Reading a minibinder interface on a Knr4/Smi1-like protein

The surface covered by the binder combined a short stretch of helix, a long loop rich in acidic and hydrophobic side chains, and neighbouring strands and loops. It belonged to a Knr4/Smi1-like domain-containing protein from Actinomycetes, and the binder was a 67-residue miniprotein that faced it with two helices.

The target sequence: MEIARAWDVIDRVLHDRVPAVARTLRGPASEAGIDRLAEAVGRELPEEFAASLRIHDGQDNPTSLLDLFDHQTLMSAEAMIEHSAMRVDALGDDLEDVADWMEPEKVRPIMNCRGWLQFTQAEASGFALDLEPLPAGDYGQVIHLPVDGLTPAPEYASYAAWLSDLAERFEAGAFRVEDGDGIWLER

The starting binder: MSEEVKKLLKQARKKFREKLSSEENKEKAEKLRLFFEIFIDDLLKAMMKGASDEELKKMIRGFIDKL

Folding the sequences together gives this model.
């Protein structure tokens, strides 16, 4: 699904069914803001991800109660920069800091690297763009942080695949809203 | 975060890696990894809330002592 079409579906469903969450969605990121994000990551952003930021620059959700999905807040470019810097400070940015016990395929078996750009947030964890995949993986594949398991795998092959899945679930009504909380996806 | 906090955290990561690499029991290694993940999650949350250097140092020393 095209990014703009996915957002049209999401916006429509949120305005109709979950207006409190709809009101948290920020307007477009500036080109300067997108540029600063790319500079902070030190890698080229997937075009579809930049296109998404030009529609909504994340959520304004300071209480963490009006989550877009499954306890996750969609982060603004500025929040992503700040959180990425915190992860680098705490976990490092060393592609050679490998976990010998892992049997990797698509996702690097490391603590952290700057190329893992977290873009949703449930406390300290969330989905990230993987801009440093192994050869079998895809540039911009969506992973969950922290990386875990013997053979870590992406949750989605791309940002567009993730946003399309979210839009499809919203359109199908495959979600619920708990009192005072954000949105929970149904499987 | 201050250079003192960064240095202490680097020591914590090093001690964790050394202990994990020497652990032969799969279940114990899994619990050690989970313990580290919880510690990092708590540390990142504290940083997001503007925790002081002294609060961060206390958290890191506590982790080191329990390894």
């Amino acid at each position: 699904m095209e990014i703009a079409r996915a957002w049209d579906v999401i916006d429509r469903v949120l305005h109709d069914r979950v207006p409190a969450v709809a009101r948290t969605l920020r307007g477009p990121a500036s080109e300067a803001g997108i540029d600063r994000l790319a500079e902070a990551v030190g890698r080229e952003l997937p075009e579809e991800f930049a296109a998404s930021l030009r529609i909504h620059d994340g959520q304004d959700n300071p209480t963490s109660l009006l989550d877009l999905f499954d306890h996750q807040t969609l982060m603004s470019a500025e929040a992503m920069i700040e959180h990425s810097a915190m992860r680098v400070d705490a976990l490092g940015d060393d592609l050679e800091d490998v976990a010998d016990w892992m049997e990797p395929e698509k996702v690097r078996p490391i603590m952290n690297c700057r190329g893992w750009l977290q873009f949703t947030q449930a406390e300290a964890s969330g989905f990230a763009l993987d801009l440093e995949p192994l050869p079998a993986g895809d540039y911009g594949q969506v992973i969950h942080l922290p990386v875990d398991g013997l053979t870590p795998a992406p949750e989605y092959a791309s940002y567009a695949a993730w946003l399309s899945d979210l839009a499809e679930r919203f359109e199908a009504g495959a979600f619920r809203v708990e009192d005072g909380d954000g949105i929970w996806l149904e499987r | 975060m201050s250079e003192e906090v960064k240095k202490l955290l680097k020591q914590a990561r090093k001690k964790f890696r050394e202990k994990l690499s020497s652990e032969e029991n799969k279940e114990k290694a899994e619990k050690l990894r989970l313990f580290f993940e919880i510690f990092i999650d708590d540390l990142l949350k504290a940083m997001m809330k503007g925790a002081s250097d002294e609060e961060l140092k206390k958290m890191i020393r506590g982790f080191i002592d329990k390894l």

Every structure and binding outcome here was computed, and none was measured. Each variant was built on the current lead, initially the starting binder, and compared with it.

With L44E, the binder was predicted to bind the target worse. Leu44, on the binder's second helix, had packed against the target's Ala124, and with glutamate there no reliable pose emerged. A charged group was probably a poor match for this nonpolar contact.

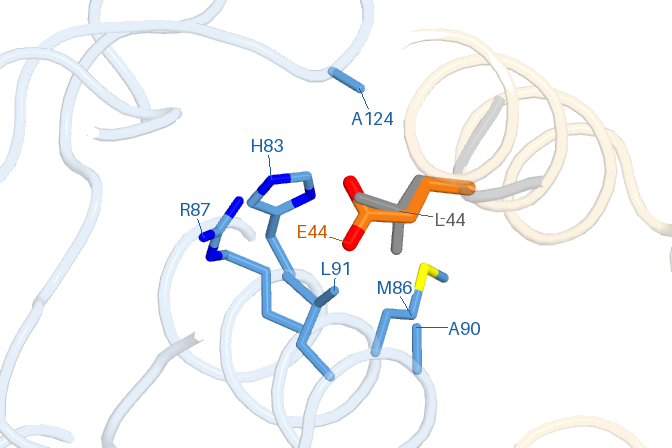
L44E laid onto the earlier pose near target Met86, Arg87 and Ala124, with the old side chain gray, the new one orange and target residues blue. Dashes in these pictures mark polar contacts in a single prediction; a bond that most other predictions lack is treated as absent in the text.

Together, S21K and E24W were predicted to enhance affinity greatly. Neither original residue had steadily touched the target. Lys21, on the first helix, formed a salt bridge with the target's Glu96 and packed on Ala99, while Trp24, in the connecting loop, made no steady contact. The binder's Arg17 lost its salt bridge to target Asp97 but packed on Glu96. Adding a positive charge and removing a negative one plausibly suited this acidic loop, though neither substitution was tried alone. This variant became the current lead.

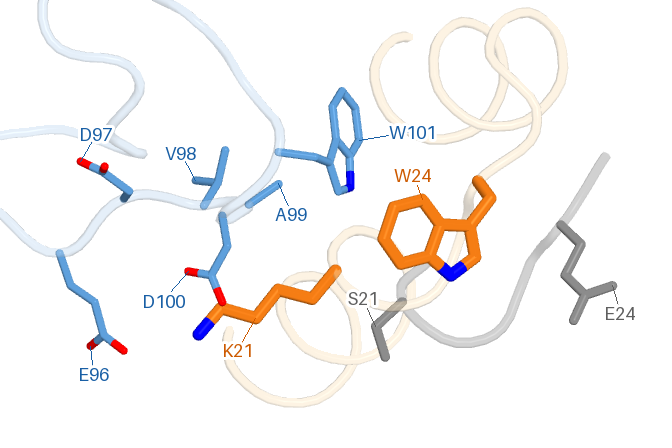
S21K and E24W beside the target loop from Glu96 to Trp101.

For predicted binding, R13L with E37D was harmful. Arg13, on the first helix, had hydrogen-bonded to the backbone of the target's Ala90 and packed on Ala90, Leu91 and Met111. Leucine, with no side-chain donor, kept only Met111. On the second helix, Asp37 touched target Pro146 as Glu37 had, so the visible loss lay at position 13, although the pair was not separated.

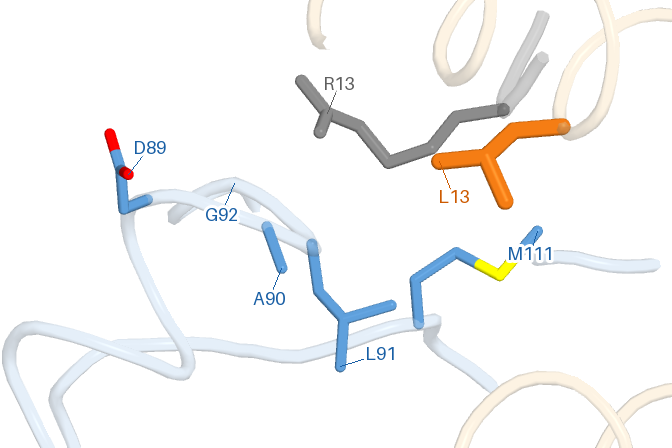
R13L near target Ala90, Leu91 and Met111.

The variant carrying L20N and F36W had far weaker predicted binding than the current lead. Leu20, on the first helix, had rested on the target's Val98, Ala99 and Trp101, with a backbone hydrogen bond to Trp101; asparagine retained only the Trp101 packing. On the second helix, Trp36 kept target Met111 but lost Phe36's contact with Leu91. Both polarity and extra bulk may have disturbed this hydrophobic patch.

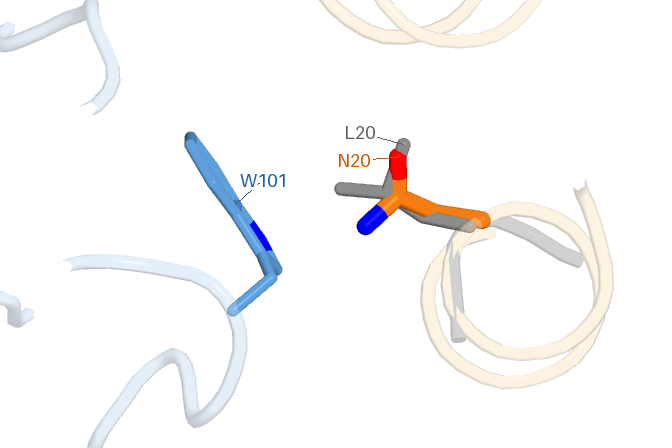
L20N near target Trp101, with the old binder laid onto the new pose.

Introducing R17K and L43F lowered the predicted affinity. Arg17, on the first helix, had packed on the target's Glu96, whereas lysine formed a salt bridge with it and touched Met111. Phe43, on the second helix, packed on target Ala90, which leucine had only grazed. These apparent gains did not explain the result.

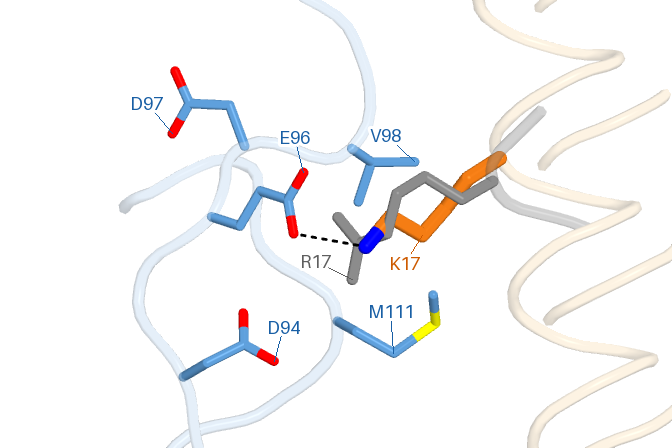
R17K near target Glu96, Asp97 and Met111.

Predicted binding deteriorated after A29W and F36L, both on the second helix. Ala29 had packed on the target's Trp101, and tryptophan also reached Met102 and Leu150. However, Leu36 lost the target's Leu91, and the binder's Leu20 lost its packing on Val98 and Trp101. The large new ring may have displaced its neighbours, or the smaller Leu36 may have left a gap.

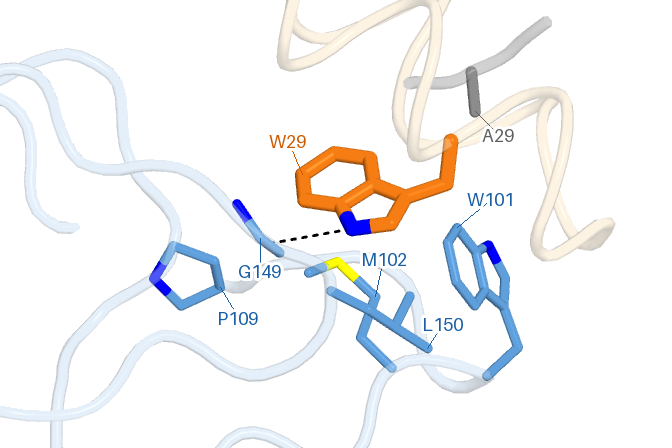
A29W near target Trp101, Met102 and Leu150.

With F16M, the binder was expected to bind far worse. Both side chains, on the first helix, packed on the target's Met111, and the binder's Leu20 lost target Ala99. So small a change in contacts hardly explained the drop. Perhaps the rigid ring supported the surrounding packing in a way flexible methionine could not.

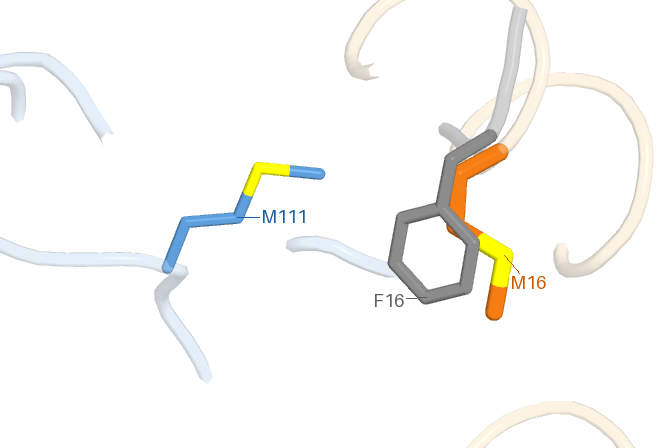
F16M beside target Met111.

D41Y was a strongly affinity-reducing substitution in the prediction. Asp41, on the second helix, had only brushed the target's Ala124 and Ser125, yet tyrosine left the binder without a dependable pose. A light contact evidently did not guarantee that a large ring would be tolerated.

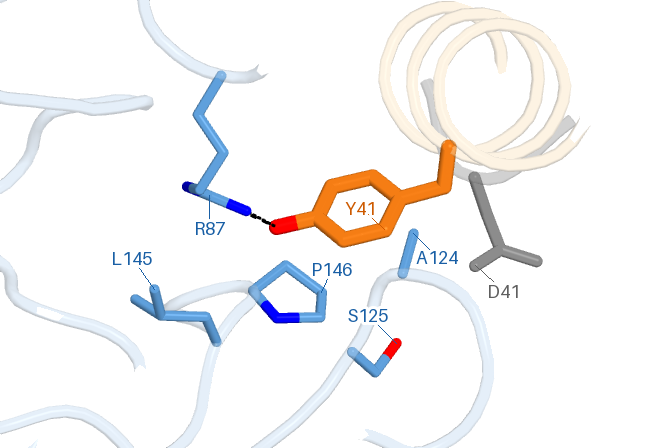
D41Y near target Ala124, Ser125 and Pro146.

For modelled binding, D41N with L44F was very harmful. The binder's Leu44 had nestled against the target's Met86, Arg87 and Ala124, with Asp41 a helical turn away. The variant could not be placed with confidence, so the damage could not be traced to either substitution.

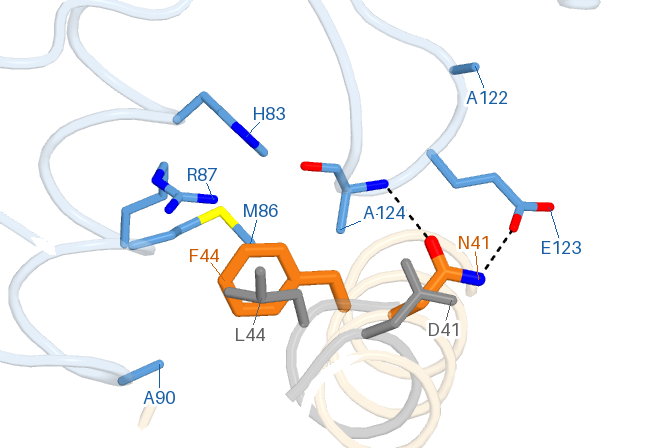
D41N and L44F near target Met86, Arg87 and Ala124.

With R17N and R33I, predicted binding was far weaker than the current lead's. The short Asn17 gave up arginine's packing on the target's Glu96 and only skimmed Asp97, Trp101 and Met111. On the second helix, position 33 exchanged target Leu150 for Trp101. The binder's Phe16 also lost Met111, and Leu20 lost Val98 and Ala99, suggesting a looser grip along the first helix.

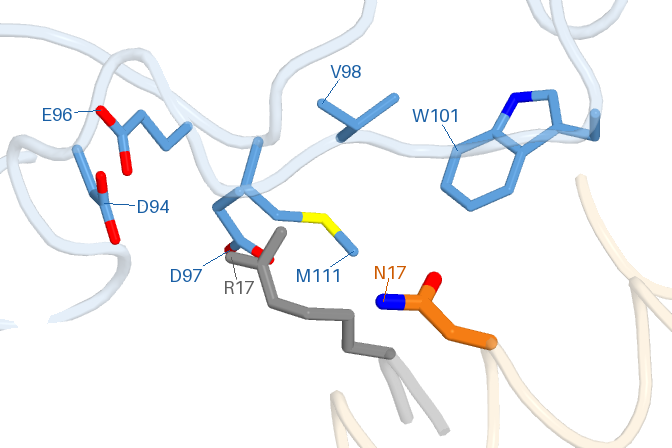
R17N near target Glu96, Asp97, Trp101 and Met111.

Introducing F36L and M48E sharply lowered the predicted affinity. Phe36 had covered the target's Leu91 and Met111, and Met48, further along the second helix, had packed on Met86, Glu123 and Ala124. No convincing pose remained. Glutamate would have replaced a hydrophobic contact with a negative charge beside Glu123, a plausible penalty alongside the loss of the ring.

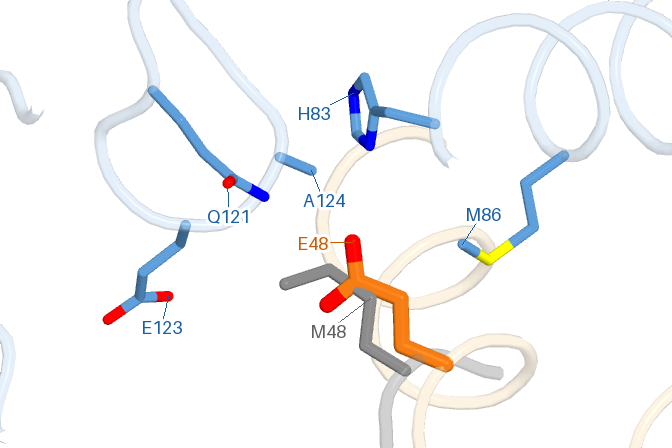
M48E near target Met86, Glu123 and Ala124.

Modelled binding deteriorated greatly after E37I and L44Q. Glu37 had leaned on the target's Pro146, and Leu44 on Met86, Arg87 and Ala124, but the variant had no trustworthy pose. Even an uncharged polar group may have been unwelcome at position 44, though Ile37 could also have contributed.

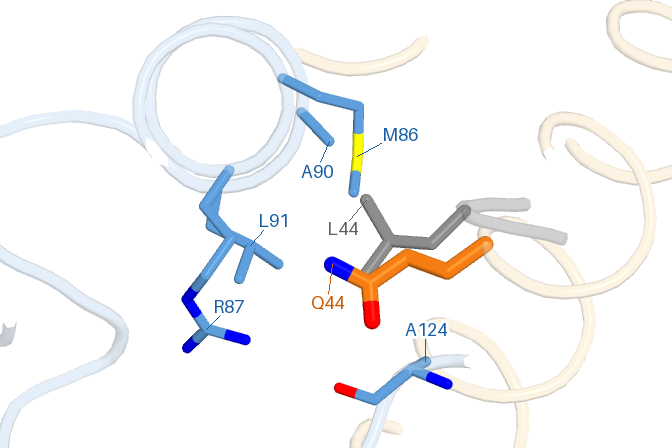
L44Q near target Met86, Arg87 and Ala124.

With L9M, the binder was predicted to bind better. Methionine, on the first helix, packed on the target's Ala90 just as leucine had, and the binder's nearby Lys6 gained a salt bridge with target Asp89. The longer, unbranched side chain may have let the helices settle more comfortably together. This variant became the current lead, carrying S21K and E24W with it.

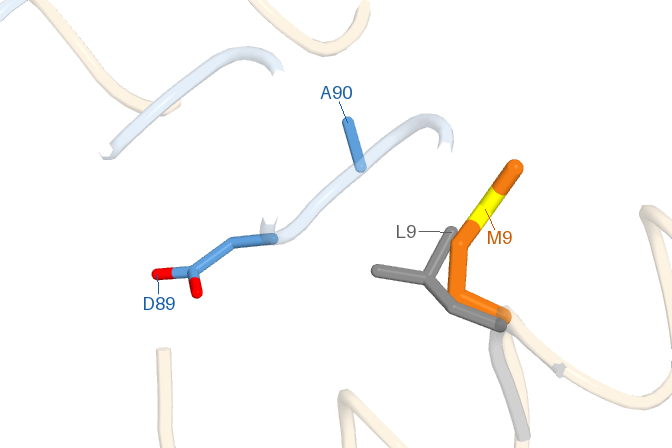
L9M beside target Asp89 and Ala90.

R17M with L44F was predicted to reduce affinity greatly. In this lead, Arg17 had hydrogen-bonded to the backbone of the target's Glu96 and Asp97. Methionine packed on Asp97 and Met111 but could not supply those bonds. Phe44 added target His83 and Ala90 to leucine's contacts, while the binder's Leu20 lost Val98 and Ala99. Wider packing at one end apparently did not offset the losses at the other.

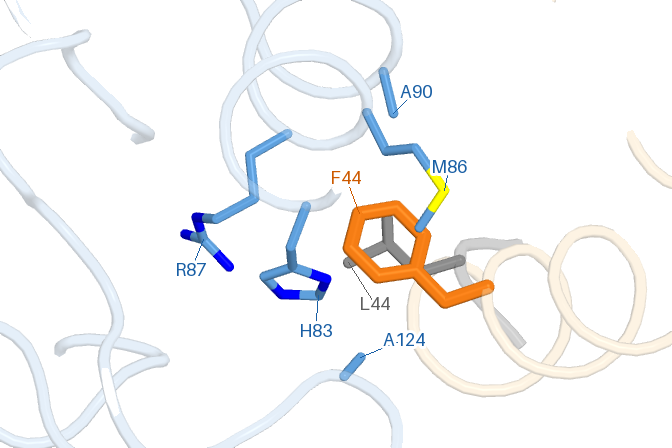
L44F near target His83, Met86, Arg87, Ala90 and Ala124.

For predicted binding, D41N alone was harmful. Asparagine brushed the target's Ala124 and Ser125 just as aspartate had, so the contacts offered no explanation. Because the two are nearly the same size, the result hinted that the carboxylate itself mattered.

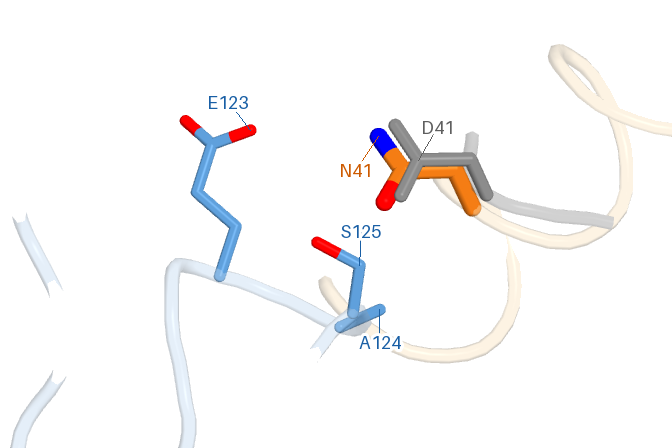
D41N near target Glu123, Ala124 and Ser125.

The D41I variant had far weaker predicted binding than the current lead. Isoleucine packed on the target's Pro146 in place of aspartate's faint contacts. Meanwhile, the binder's Arg17 lost its packing on target Glu96, and Leu20 its packing on Ala99 and Trp101. The branched side chain may have shifted the whole binder.

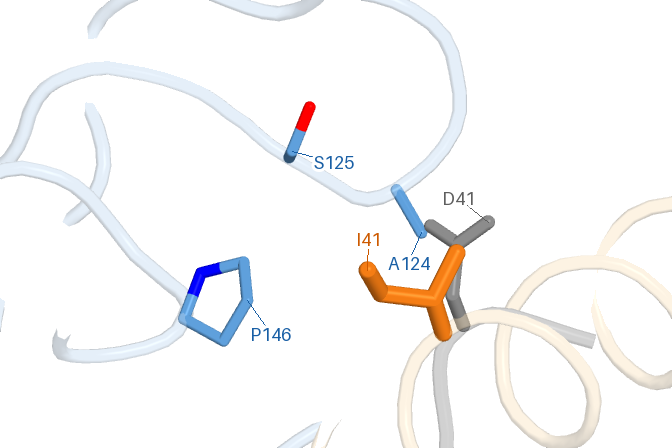
D41I near target Ala124, Ser125 and Pro146.

Introducing L44F alone lowered the predicted affinity. The ring again added the target's His83 and Ala90, but the binder's Met48 lost target Ala124. Binder Glu37 and Asp41 also lay close to the like charges of target Asp148 and Glu123, respectively. The extra bulk probably nudged the second helix into a less favorable position.

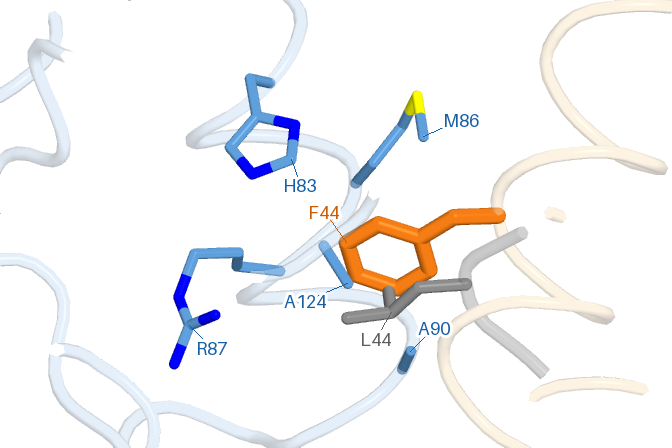
L44F among target His83, Met86, Arg87, Ala90 and Ala124.

The best design overall carried L9M, S21K and E24W, and its predicted binding was far better than the starting binder's. In its confidently modelled complex, Trp24 packed on the target's Trp101 and Lys21 made a backbone hydrogen bond to that residue, while the earlier Lys21 salt bridge was no longer evident.

Its sequence: MSEEVKKLMKQARKKFREKLKSEWNKEKAEKLRLFFEIFIDDLLKAMMKGASDEELKKMIRGFIDKL

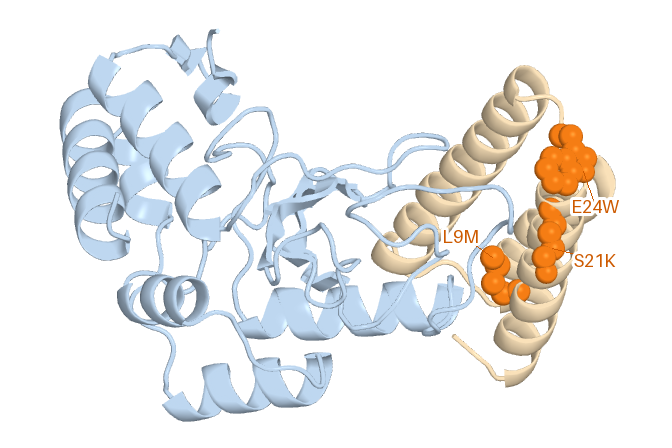
The whole final complex, with the target pale blue, the binder pale orange and the side chains that differ from the start as orange spheres.

Against this target, the predictions favored a well-fitted hydrophobic face bordered by basic side chains. At the target's helix, they favored binder Met9 on Ala90, with Lys6 pairing with Asp89. Arg13 and Arg17 offered reach and hydrogen bonds to the target's backbone, and Lys21 with Trp24 suited the acidic loop around Trp101. The hydrophobic contacts rested on binder Phe16 and Phe36 against target Met111, Leu20 against Val98, Ala99 and Trp101, and Leu44 and Met48 against Met86 and Ala124.

The clearest things to avoid, from single substitutions, were trading the ring at position 16 for methionine, putting a negative charge or a ring at 44, and replacing Asp41, however little it touched. Paired substitutions also argued, less directly, against polar side chains at 20 and 48, added bulk at 29, and replacing Phe36 or either of those arginines. Throughout, the predictions favored keeping both helices seated over adding contacts at any one position.